Tuning a nanobody against a Burkholderiales protein

The target was a nucleotidyltransferase substrate binding protein from Burkholderiales, or possibly one domain of it. The site was a helical surface rich in charged and polar side chains, and the binder was a nanobody of 123 residues. Nothing was measured in a lab: every structure and outcome here came from a computer model's predictions.

Target sequence: MTDRDRERLLQLCEVVEREVQQLRATDAYLFQRPFTAERVASLREDERGAESVDAFVARFGRLQDTLGDKLIPALLRWVGNAPGPMIDNLRLLEKWGWLQDAEGWLETRQLRNRLIHEYELDEDVLVDALNTAHQRVTLLISTAQRLVEETRRRLTPL

Starting nanobody: QVQLQESGGGLVQAGSSLRLACAATGSLEDFNRLGWYRQAPGKQRGMVAIIASSGSTDYADSVKGRFTISRDNAKNTVYLQMNSLKPEDTATYYCHAREVEVDGDDLDPIDYWGQGTQVTVSS

Numbering runs sequentially along each chain, without an antibody scheme. At the start, the nanobody's CDR1 loop reached target Arg18 through Asp30 and Asn32, and target Glu14 through Asn32 and Arg33. In CDR2, Ser53 also met Arg18. CDR3 lay along target Glu7, Arg8, Gln11, Leu12, Glu14, Val15 and Lys70.

Introducing V102I into the binder lowered its predicted affinity for the target. Val102 in CDR3 had rested against target Val15 and Lys70, but with isoleucine the model could not place the nanobody reliably. Isoleucine is only one carbon larger, so this spot may have had little room to spare. The starting design was retained.

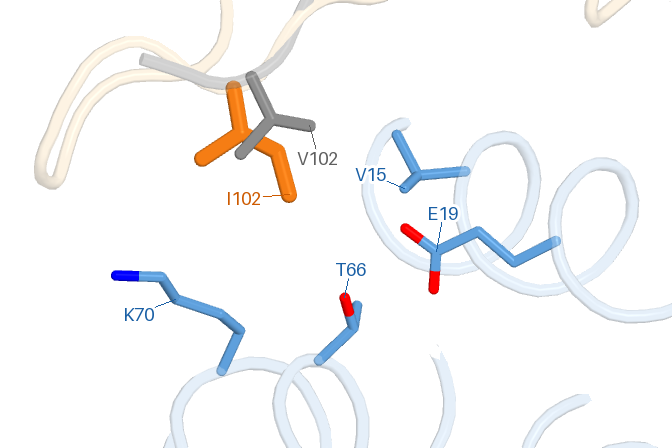
V102I near target Val15, Glu19, Thr66 and Lys70, with the old side chain in gray, the new one in orange and target residues in blue. Only one of the repeated predictions is pictured each time, with dashes for its possible hydrogen bonds; the description keeps to bonds found in a majority of the models.

Next came S56R, whose modelled binding was stronger than that of the starting design. Ser56 in CDR2 had made no lasting contact, whereas the long, positive arginine formed a salt bridge with target Glu17 and lay against target Arg152. Nearby, binder Ser54 settled against Glu17. These gains apparently outweighed the like charge of Arg152 and the loss of the salt bridges from binder Asp30 to target Arg18 and from binder Arg98 to target Glu14. This became the best design so far.

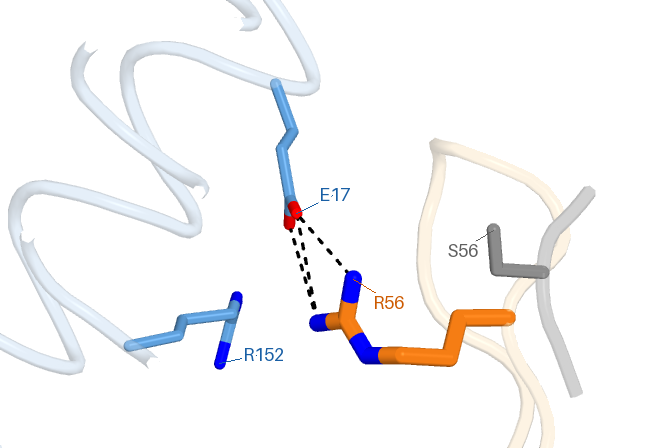
S56R with target Glu17 and Arg152.

With G104R, predicted binding went down. Gly104 in CDR3 had only grazed target Lys70, and the arginine hydrogen-bonded to it through its backbone. Binder Asp106 gained a salt bridge with target Arg8, while binder Asp105 lost its backbone hydrogen bond to that residue. Losing glycine's flexibility, or adding positive charge near a lysine, may have cost more than the new contacts returned. Gly104 stayed.

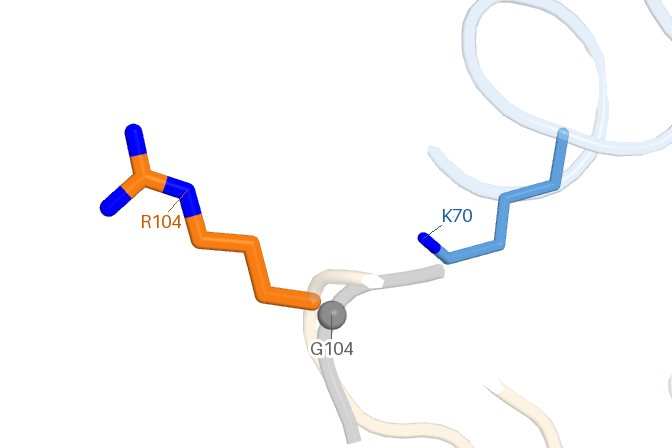
G104R with target Lys70.

By the model's reckoning, the V100I variant was a stronger binder than the best design so far. Val100 in CDR3 had packed against target Val15, and isoleucine extended that contact to target Gln11 and Glu14. Even polar residues have greasy stretches of side chain, and the extra carbon probably helped cover them. Ile100 was carried forward alongside Arg56.

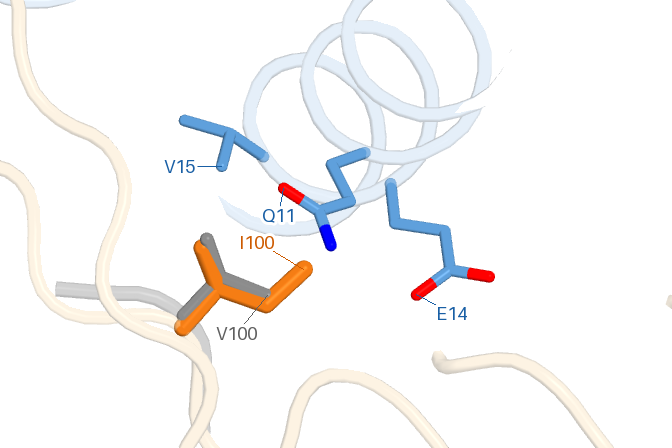
V100I with target Gln11, Glu14 and Val15.

The N32W+R33K+D105Q variant's predicted grip on the target was far looser than before. Binder Asn32 had hydrogen-bonded to the backbone of target Glu14 and leaned on target Arg18, Arg33 had paired with Glu14, and the backbone of Asp105 had bonded to target Arg8. No dependable arrangement of the complex emerged afterward. Tryptophan may have been too bulky, or lysine too short, but the mutations came together and none could be singled out. All were discarded.

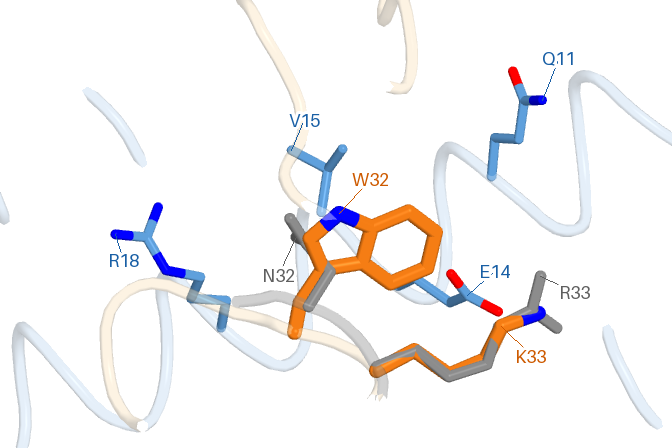
N32W and R33K laid onto the earlier design's pose, with target Gln11, Glu14, Val15 and Arg18.

Introducing L107I reduced the computed affinity. Leu107 in CDR3 had packed against target Gln11 and Leu12, and isoleucine touched both and added target Arg8, so the contacts did not explain the drop. Branching closer to the backbone may have suited the loop less well. Leu107 was kept.

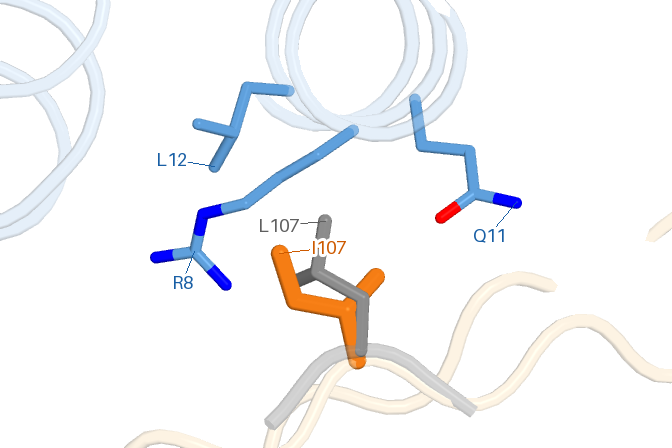
L107I with target Arg8, Gln11 and Leu12.

For F31I+A52F+P109N, modelled binding was stronger than that of the best design so far. Binder position 31 only brushed target Arg18 with either side chain. Ala52 had scarcely reached target Glu17, whereas the larger Phe52 packed against target Glu14. Pro109 had rested on target Gln11, and Asn109 hydrogen-bonded to it, a natural pairing of amides.

CDR1 contacts changed too. Binder Glu29 traded a backbone hydrogen bond to target Arg18 for one to target Gln22 and gained a salt bridge with target Arg59, while binder Asn32 added a hydrogen bond to Arg18. The credit could not be divided among the mutations, and all three joined the best design so far.

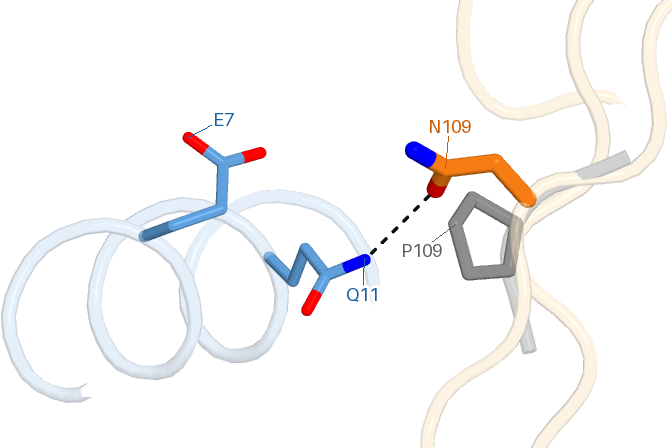
P109N with target Glu7 and Gln11.

With S53V, predicted binding stayed about the same. Ser53 in CDR2 had packed against target Arg18 and hydrogen-bonded to its backbone. Valine, lacking a hydroxyl, gave up that bond but touched target Glu17, Arg18 and Gln21. Binder Arg56 also lost its salt bridge with Glu17, and binder Val102 its contact with target Lys70. Gains and losses seemed to cancel, and Ser53 remained.

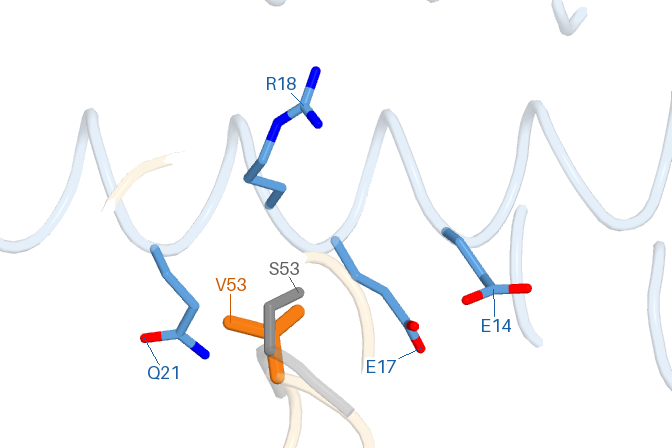
S53V with target Glu14, Glu17, Arg18 and Gln21.

By the model's estimate, S53V+E101D+D111N was a weaker binder than the best design so far. Val53 made the same contacts as it had alone, and binder Arg56 again lost its bridge to target Glu17, though binder Arg98 regained one to target Glu14. Neither CDR3 position, 101 or 111, touched the target steadily before or after. Since S53V alone had been neutral, the added pair probably did the harm, perhaps by altering the loop's shape. The design was set aside.

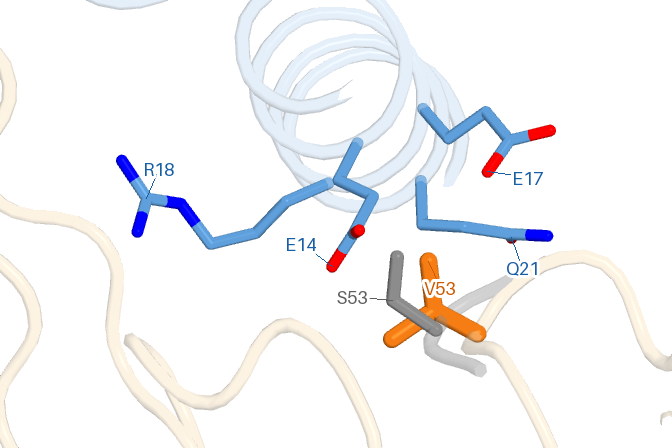
S53V, from the design with E101D and D111N, beside target Glu14, Glu17, Arg18 and Gln21.

The R98L variant's computed hold on the target was looser than before. By this stage binder Arg98 had no persistent target contact, and leucine made none either. Binder Asp30 even gained a hydrogen bond to target Gln22, and binder Leu107 reached target Arg8, so the contacts offered no explanation. Arginine may have supported CDR3, or supplied useful charge near the target's glutamates. It was retained.

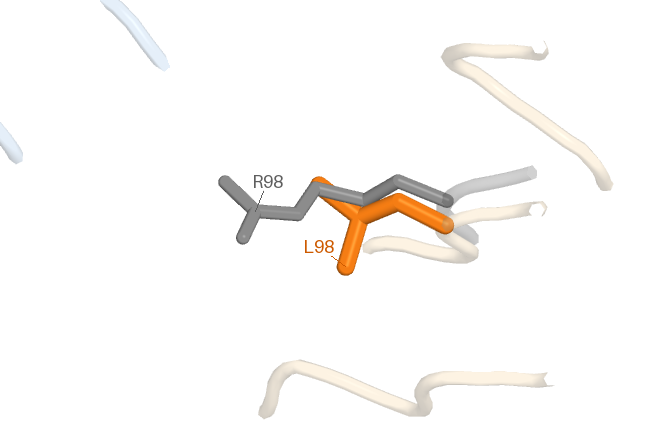
R98L, with no target residue close enough to be drawn.

Introducing S53V+R98L+E101D lowered the predicted affinity. Val53 lost serine's bond to the target Arg18 backbone, packed against Glu17 and Arg18, and bonded to target Gln21 through its own backbone. Binder positions 98 and 101 still made no steady contact. Elsewhere, binder Arg33, Gly104 and Leu107 gained contacts with target Glu7, Lys70 and Arg8, respectively. Binder Ile100 lost a backbone hydrogen bond to Arg18, and Val102 slipped off Lys70. The result was consistent with the cost of R98L alone, and nothing was kept.

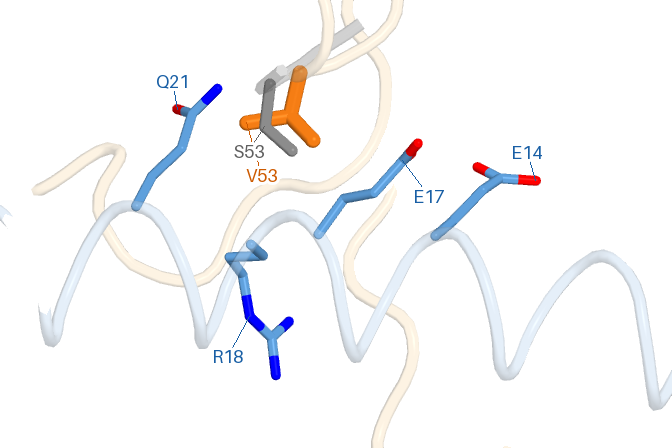
S53V, from the design with R98L and E101D, beside target Glu14, Glu17, Arg18 and Gln21.

For S53K, binding was computed to be weaker than that of the best design so far. Lysine lay against target Arg18 and Gln21 but lost serine's hydrogen bond to the Arg18 backbone. Valine had lost that bond with no net penalty, so lysine's length, or its positive charge beside an arginine, was the likelier problem. Ser53 stayed.

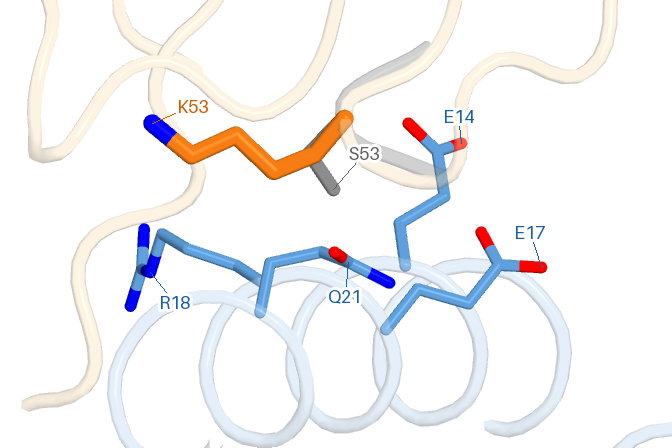
S53K with target Glu14, Glu17, Arg18 and Gln21.

With R33F+S53E+R56W, predicted binding fell sharply. Binder Arg33 and Arg56 had formed salt bridges with target Glu14 and Glu17, and binder Ser53 had bonded to the backbone of target Arg18. The variant's position on the target was uncertain. Removing those positive charges while adding a negative one near the glutamates was a plausible cause, though the individual effects could not be separated. None was adopted.

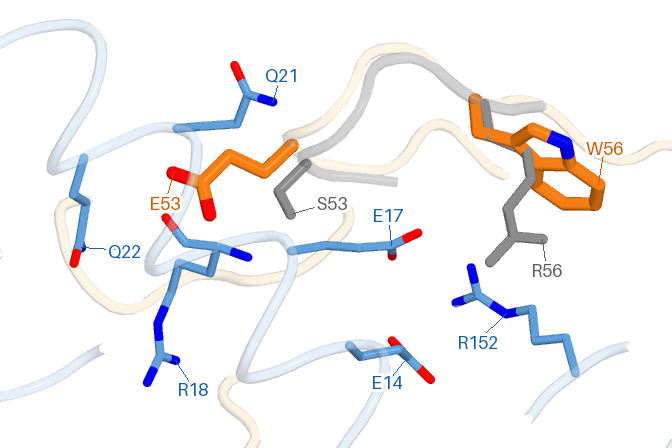
R56W and S53E laid onto the earlier design's pose, with target Glu14, Glu17, Arg18, Gln21, Gln22 and Arg152.

In the model's judgment, I100M was a far weaker binder than the best design so far. Ile100 had covered target Gln11, Glu14 and Val15, with its backbone bonded to target Arg18. With methionine, no convincing complex formed. Valine had been workable here and isoleucine better, suggesting that the position suited a compact, branched side chain over a long, flexible one. Ile100 was kept.

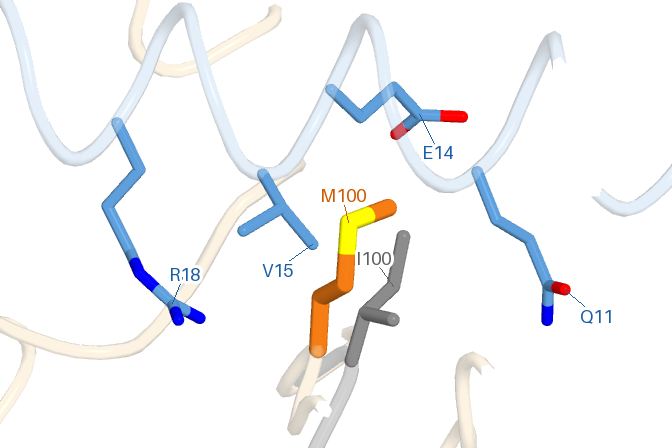
I100M laid onto the earlier design's pose, with target Gln11, Glu14, Val15 and Arg18.

The E29Y+S53T+D105A variant's modelled grip was much looser than before. Binder Glu29 had engaged target Gln22 and Arg59, Ser53 had held target Arg18, and Asp105 had bonded to target Arg8 through its backbone. The model found no trustworthy placement for the variant. Tyrosine could not supply the charge that paired with Arg59, but either of the other mutations may have contributed. All were dropped.

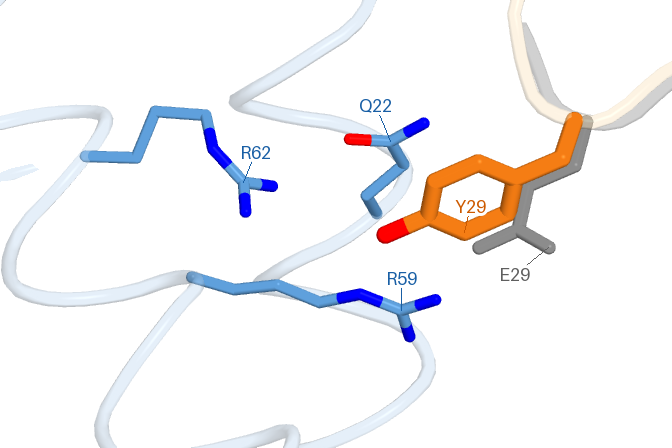
E29Y laid onto the earlier design's pose, with target Gln22, Arg59 and Arg62.

The best design overall carried F31I+A52F+S56R+V100I+P109N. It was predicted to bind far better than the starting nanobody, and the model was confident in its interface.

Final nanobody: QVQLQESGGGLVQAGSSLRLACAATGSLEDINRLGWYRQAPGKQRGMVAIIFSSGRTDYADSVKGRFTISRDNAKNTVYLQMNSLKPEDTATYYCHAREIEVDGDDLDNIDYWGQGTQVTVSS

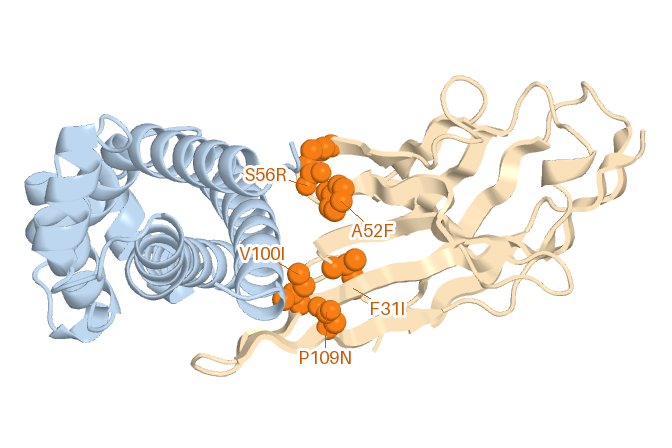
The whole final complex, with the target in pale blue, the binder in pale orange and the side chains that differ from the start as orange spheres.

For this target, the predictions favored a binder that matched the helix's charges and packed closely around Val15. The clearest gains came from binder Arg56, pairing with target Glu17, and binder Ile100, covering target Gln11, Glu14 and Val15. Valine at binder position 102 and leucine at 107 completed the hydrophobic contact. Binder Phe52 against Glu14 and Asn109 bonded to Gln11 were favored as part of a group with Ile31. Binder Arg33 paired with target Glu14 and Glu29 with target Arg59, while Asp30, Asn32 and Ser53 held target Arg18 and the backbone of Asp105 met target Arg8. Of these, only position 53 was tested alone, and it accepted a small side chain, serine or valine.

The predictions argued against lysine at binder position 53, methionine at 100, isoleucine at 102 or 107, arginine at 104, and combinations that stripped away salt bridges. They also favored keeping binder Arg98, even after it had stopped making steady contact with the target.